# A helical minibinder against a bacterial CoA-binding domain

A leucine in one of the target's loops gave this site its character, offering a hydrophobic side chain and a backbone open to hydrogen bonding amid largely charged surroundings. The target was a bacterial CoA-binding domain-containing protein, and the binder a helical miniprotein of 65 residues.

Target sequence: MSNIARILQDSRIIAIVGMSDKPERASHEVADYLLRHGYRVLPVNPALAGRDVLGQRAYATLTQAAAAVAPARIDIVDCFRKPADILPIAEEAIAVKAGCLWLQLDVINEEAAQLARAAGLDVVMDHCTKIEHRKLAVAA

Starting binder: QQQQIQEEFEERFRKRRRILRRLRRARGSRNDENADYDEFDAMQELALLERDDILLLEEYRQEYQ

This is the structural model for those sequences.
Amino acid sequence: MSNIARILQDSRIIAIVGMSDKPERASHEVADYLLRHGYRVLPVNPALAGRDVLGQRAYATLTQAAAAVAPARIDIVDCFRKPADILPIAEEAIAVKAGCLWLQLDVINEEAAQLARAAGLDVVMDHCTKIEHRKLAVAA
Amino acid sequence: QQQQIQEEFEERFRKRRRILRRLRRARGSRNDENADYDEFDAMQELALLERDDILLLEEYRQEYQ
Repeated sequence: MSNIARILQDSRIIAIVGMSDKPERASHEVADYLLRHGYRVLPVNPALAGRDVLGQRAYATLTQAAAAVAPARIDIVDCFRKPADILPIAEEAIAVKAGCLWLQLDVINEEAAQLARAAGLDVVMDHCTKIEHRKLAVAA
Repeated sequence: QQQQIQEEFEERFRKRRRILRRLRRARGSRNDENADYDEFDAMQELALLERDDILLLEEYRQEYQ
């Protein structure tokens, strides 16, 4: 079983950093998919804080989202932000002791990846949580 | 049936065209910082659509072999 497969199969709580309230956006489509497949989704976007998106309360920060599910942890920090914006997100993911830093399609940041790995997090880059989850269903 | 499969592919082609129009508009406004975010979003949507299409075609191949 691949590392990606293990991460998706073992995870229950996924935070979507860069969540959009527009249905056509990738983050919204992926969040909707993950919710329909049994994951708890925590939308994270300062612009949406306090509102509901796909029936889920949105949080301004990853730290606030983590507090809302404590003592459970956030298993995957699923990032829909540009590569230049990732390092602060990685630092916050480390601080809340998340399980995995996951950078979506076309998002690569080696500095953030090295920092997260050194802190003990799994790291996935340039992959989509929806697509990888679908691959597991096809292979099964 | 074949009609339902054809309609699904047609909807996906329409979605691709919508994303490409948004991408062209974002690139046409390239001096605006908001246009840079719009371009990033459109590129991610396109990448997701293309990867979904690959899996959809594989599902149909398995079903109709």

All structures and effects on binding described here were computed, and none was measured at the bench.

That leucine was the target's L105. Together with the target's A26 and I131, it offered a nonpolar surface bordered by R25, E29, K82, K130 and R134. The binder laid its second helix across this site, while its first helix reached the edge. Each candidate was made from the best design so far, the incumbent, and compared with it.

## The middle of helix 2

The first candidate carried Q44Y/L48D. The binder's Q44 had hydrogen-bonded to the backbone of target L105, and its L48 had rested against target A26, E29 and I131. Set against the incumbent, this variant was predicted to bind far more weakly.

The binder shifted on the target. Y44 moved in among target A26, C128 and I131 and hydrogen-bonded to E29 and K130, while D48 paired with target R134. These contacts apparently could not make up for losing the backbone bond and putting a charge in place of a leucine, though the blame could not be divided. The starting design stayed.

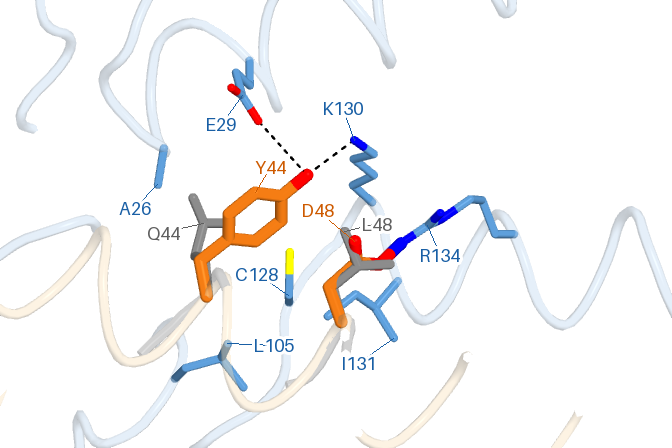
Q44Y/L48D near target E29, L105, K130, I131 and R134, with the old binder laid onto the new pose, old side chains gray, new ones orange and target residues blue. In every panel, a dashed line is a polar contact in that particular model; the text follows the consensus of the predictions, so the two can differ.

Next came E45I/A47L. The binder's E45 had lain against target R25 and A26, forming a salt bridge with the arginine, and its A47 had touched target L105. Introduced into the incumbent, the pair produced a large predicted loss in binding.

No reliable arrangement of the complex emerged, so there were no new contacts to read. Isoleucine could not hydrogen-bond at a polar rim, and a branched leucine might have fitted awkwardly against L105, but either explanation was conjecture.

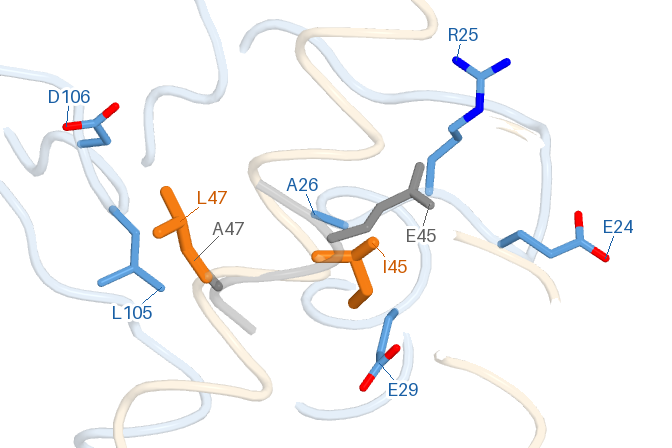
E45I/A47L with target E24, R25, A26, E29, L105 and D106.

Q44R replaced only the glutamine that bonded to the backbone of target L105. The prediction flagged it for a large loss of affinity.

The binder could not be placed with confidence. Arginine can donate hydrogen bonds too, but it is longer and charged, and it probably could not reproduce the geometry of the glutamine's amide.

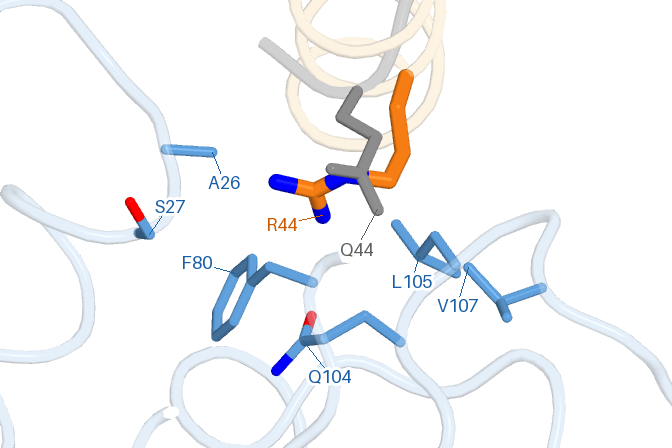
Q44R with target A26, F80, Q104, L105 and V107.

L48N put a small amide where the binder's leucine had met target A26, E29 and I131. Compared with the incumbent, it was expected to bind much more weakly.

Again the complex was poorly defined. Asparagine resembles leucine in outline, but burying its polar end costs hydrogen bonds to water. Together with the earlier aspartate, this suggested that position 48 needed a hydrophobic side chain.

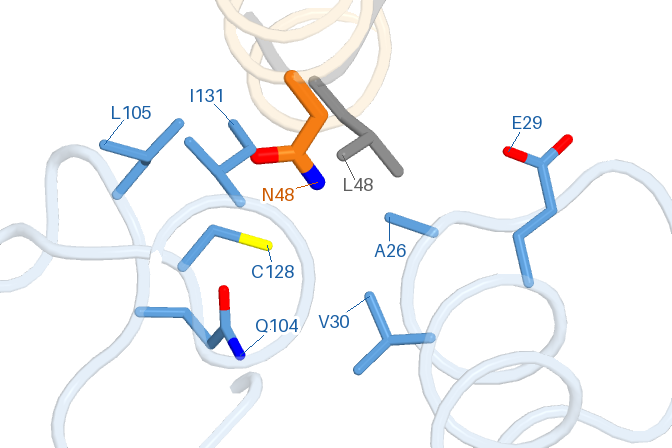
L48N with target A26, E29, L105, C128 and I131.

Q44H/Q62M combined another replacement of the backbone-bonding glutamine with one at the binder's Q62, which had only grazed target V138. In the incumbent, these produced a steep fall in predicted binding.

H44 nestled against target F80, Q104 and L105 but made no backbone hydrogen bond, and M62 remained as peripheral as its predecessor. The missing bond was the likelier cause, in keeping with the other replacements of Q44. The starting design was still the incumbent.

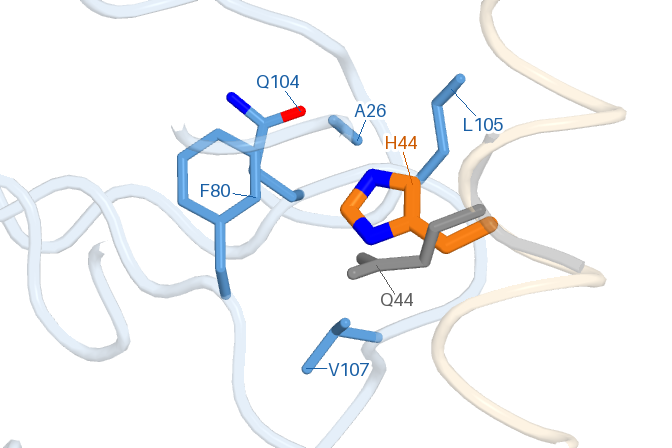
Q44H with target A26, F80, Q104, L105 and V107.

E45Y/L48I exchanged the binder's salt bridge to target R25 for an aromatic ring, and the leucine facing target A26, E29 and I131 for its isomer. This candidate was flagged for a predicted gain in affinity.

Y45 spread across target E24, R25, A26 and E29 and hydrogen-bonded to E29. I48 settled against target L105, C128 and I131, and the binder's R22 gained a hydrogen bond to the backbone of target E24. Plausibly the tyrosine covered the rim and answered its polarity, as isoleucine at 45 could not, while I48 kept the center hydrophobic. Neither was tested alone, so they shared the credit, and both were carried into the new incumbent.

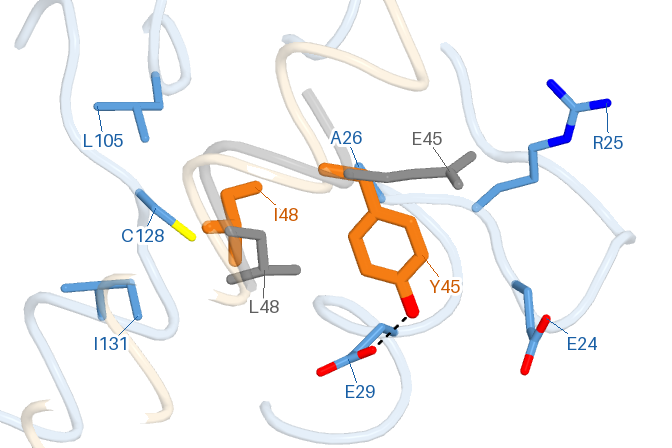
E45Y/L48I with target E24, R25, A26, E29, L105, C128 and I131.

## The rim around the target's R25 and E29

L49H altered a binder leucine that had made only glancing contact with target E29. Against the new incumbent, the variant was predicted to bind far more weakly.

The model settled on no dependable pose. So marginal a contact did not explain so large an effect.

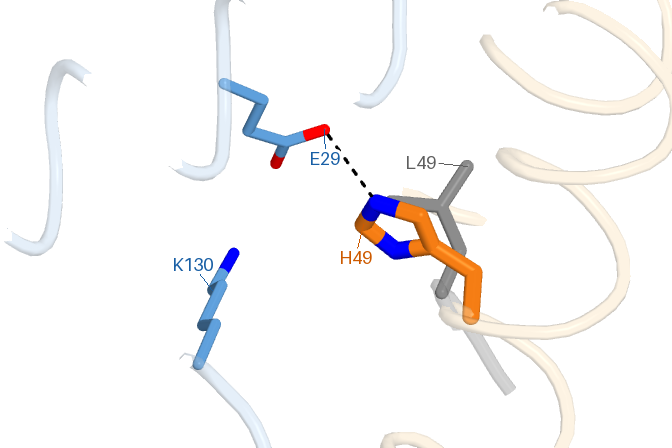
L49H with target E29 and K130.

L49R placed a positive charge at the same position, where leucine had just brushed the acidic E29 of the target. Introduced into the incumbent, it produced a large loss in computed binding.

No trustworthy complex formed in which to look for a salt bridge. Since histidine had fared similarly, L49 may have supported the binder's own fold, although the target contacts could not show this.

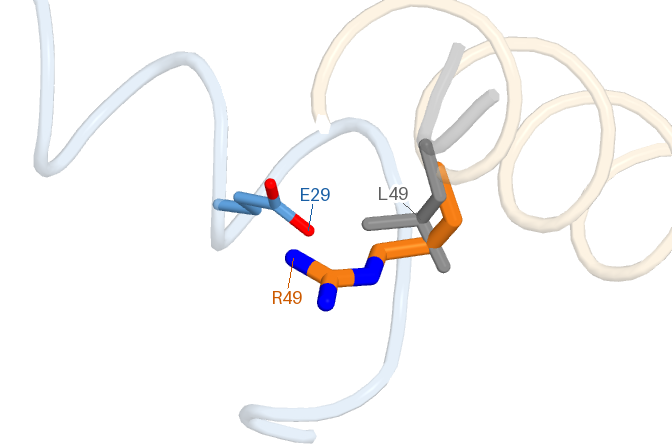
L49R with target E29.

The next candidate was D41N/R51Y. In the incumbent, the binder's D41 had formed a salt bridge with target R25 and a hydrogen bond to the backbone of A26, while its R51 had lain along target L105 and I131. The pair was flagged for a severe predicted loss of affinity.

The binder's position became uncertain. Asparagine removed the charge facing R25, and tyrosine put a rigid ring where a flexible chain had fitted. Either could have been responsible.

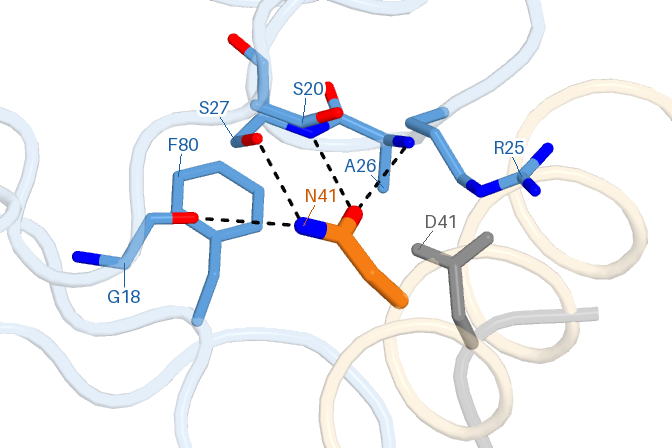
D41N with target S20, R25, A26, S27 and F80.

K15Y/Y37L changed both helices. The binder's K15 had made a salt bridge with target E29, and its Y37 had lightly touched target R25 and K82. Relative to the incumbent, the variant was expected to bind much more weakly.

Y15 only skimmed target E24, and L37 only skimmed R25. Beyond the K15 salt bridge, the binder lost the hydrogen bonds from Y45 to target E29 and from R22 to the target's E24 backbone, though R22 now paired with the E24 side chain. Disruption around E29 was a reasonable explanation, but a contribution from Y37L could not be excluded.

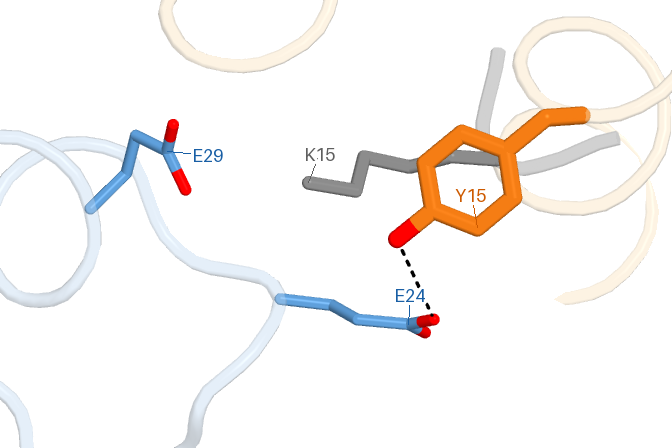
K15Y with target E24 and E29.

D38N neutralized a binder aspartate that had formed a salt bridge with target R25. In the incumbent, it produced a plain loss in predicted binding, milder than the preceding ones.

N38 still hydrogen-bonded to R25, while the binder's R18 lost a salt bridge to target E24. With side-chain shape nearly unchanged, the result suggested that the negative charge itself mattered beside R25.

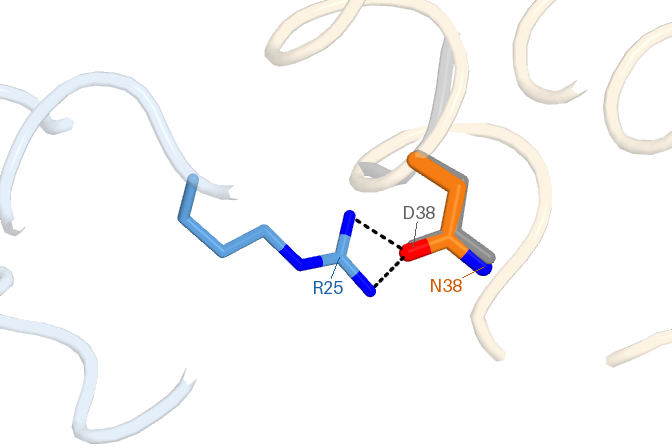
D38N with target R25.

R22Y replaced the binder arginine that bonded to the backbone of target E24 and lay against target R25, despite their like charges. It drew a flag for a large predicted drop in affinity.

Y22 scarcely reached R25 and made no backbone bond. The salt bridges from binder K15 to target E29 and from binder D41 to target R25 also disappeared. The arginine's hold on the loop seemed to have been worth more than any repulsion it cost.

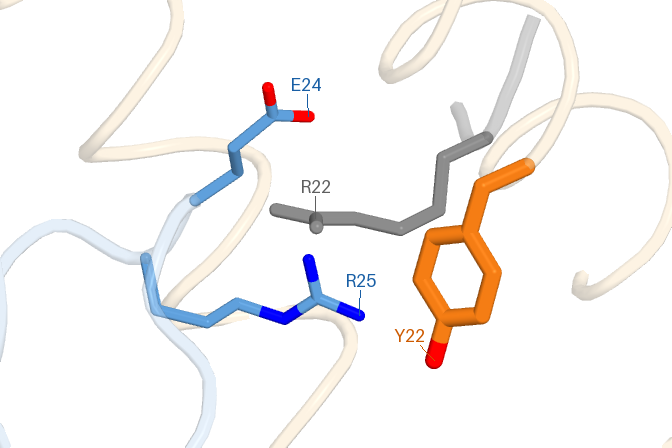
R22Y with target E24 and R25.

D41E lengthened by a methylene the binder acid that engaged target R25 and the backbone of A26. Versus the incumbent, this variant was predicted to bind more tightly.

E41 kept both interactions and also laid its longer chain against R25, while the binder's Y37 came to rest on target K82. The R18 salt bridge to target E24 was lost here too, so it was evidently dispensable. The extra reach probably improved packing without sacrificing charge. D41E joined E45Y/L48I in the incumbent.

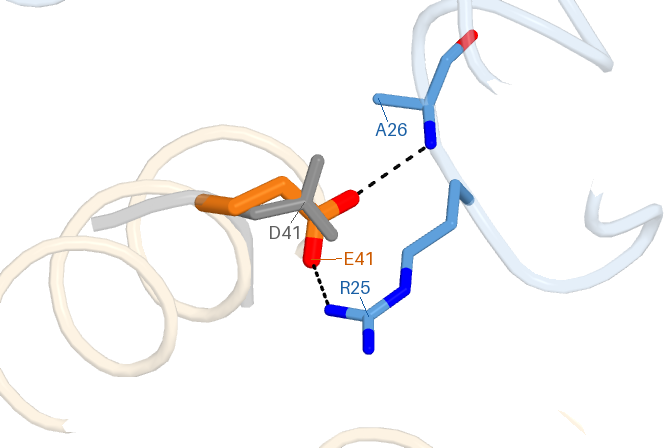
D41E with target R25 and A26.

## The flanks near the target's D106 and R134

E41V/L55Y replaced that glutamate, with its bonds to target R25 and A26, and the binder leucine lying against target R134 and K135. Introduced into the incumbent, the pair produced a large predicted loss in binding.

No convincing placement was found. Valine could make neither of the glutamate's polar interactions and is less suited to a helix, while tyrosine may have been too bulky at 55. Their effects could not be separated.

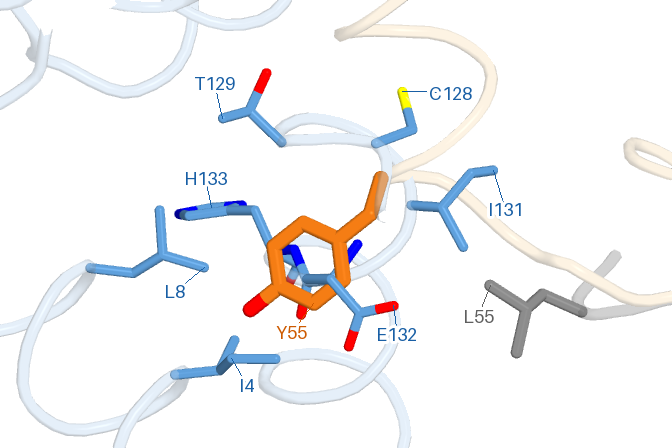
L55Y, with the variant laid onto the earlier design's pose, and target residues including C128, T129, I131, E132 and H133.

A47K/R61K changed the binder alanine touching target L105 and an arginine with no persistent target contact. The prediction flagged this candidate as about neutral for affinity.

K47 reached target D106 and formed a salt bridge, the binder's Y37 hydrogen-bonded to the backbone of target F80, and K61 stayed out of the interface. The new bonds might have been worth little, or R61K might have masked a benefit. The incumbent stood.

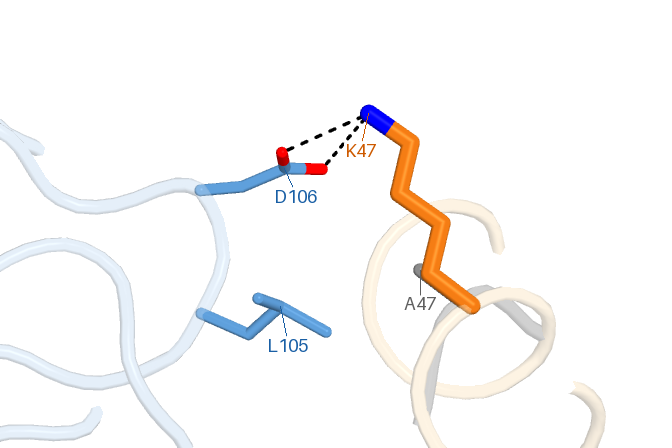
A47K with target L105 and D106.

A47K was then tried alone, again replacing the alanine beside target L105. This variant and the incumbent were predicted to bind about equally.

The same bonds to target D106 and F80 appeared, so R61K had apparently hidden nothing. An exposed salt bridge often barely repays the cost of shedding water and ordering a lysine, which may have been the case here. Position 47 could evidently accept a long, flexible side chain, but A47K was not carried forward.

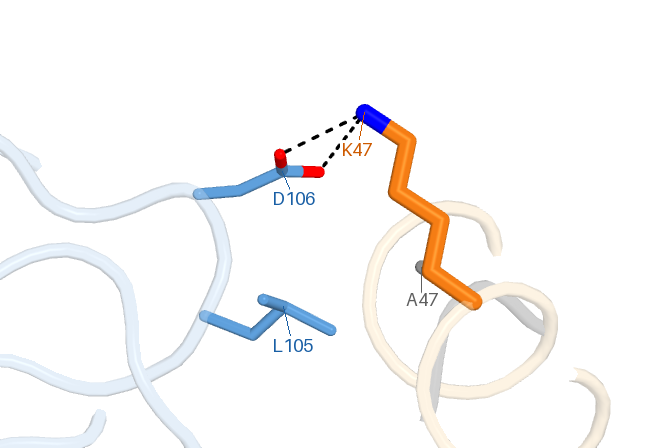
A47K on its own, with target L105 and D106.

A47K/D52S paired that replacement beside target L105 with one at the binder's D52, which had formed salt bridges with target K130 and R134 and touched I131, close to the like-charged E29. In the incumbent, the pair produced a plain loss in predicted binding.

K47 again bridged to target D106, but S52 managed only a hydrogen bond to R134. Because A47K alone had been neutral, the loss pointed to D52S. The aspartate's attraction to the basic residues probably outweighed its repulsion from E29.

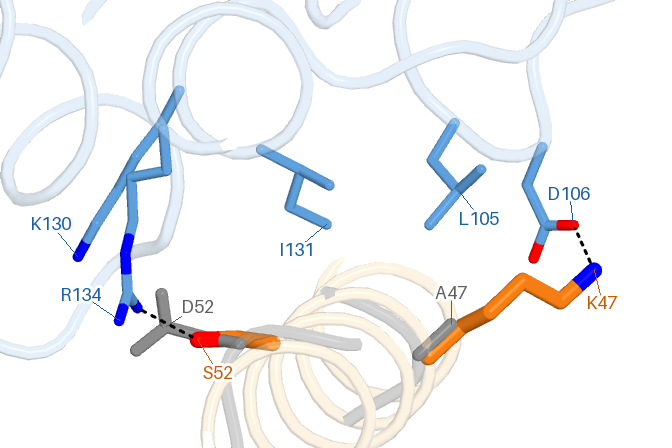
A47K/D52S with target L105, D106, K130, I131 and R134.

## The interface as a whole

The best design carried D41E/E45Y/L48I. It was predicted to bind better than the starting design, with a confidently modelled interface.

Final binder: QQQQIQEEFEERFRKRRRILRRLRRARGSRNDENADYDEFEAMQYLAILERDDILLLEEYRQEYQ

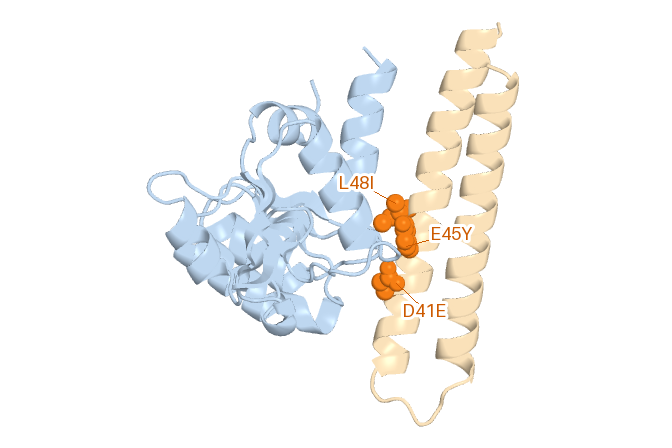
The whole final complex, with the target pale blue, the binder pale orange and the side chains that differ from the start as orange spheres.

At the center, the predictions favored a hydrophobic residue at binder position 48, against target L105, C128 and I131, and glutamine at 44, bonded to the L105 backbone. Isoleucine at 48 did best in partnership with tyrosine at 45, which covered the rim and hydrogen-bonded to target E29. The binder's F40, R51 and L55 supplied further packing, though none was tested alone.

Around that center, the predictions favored acids facing the target's basic residues: aspartate at 38 and the longer glutamate at 41 for R25, and aspartate at 52 for K130 and R134. From helix 1, they favored keeping R22 on the target's E24 backbone and, less certainly, K15 against target E29. They weighed against polar side chains at 48, neutralizing those acids, and the replacements tried for Q44 and the seemingly peripheral L49. An added salt bridge from position 47 to target D106 brought no predicted advantage.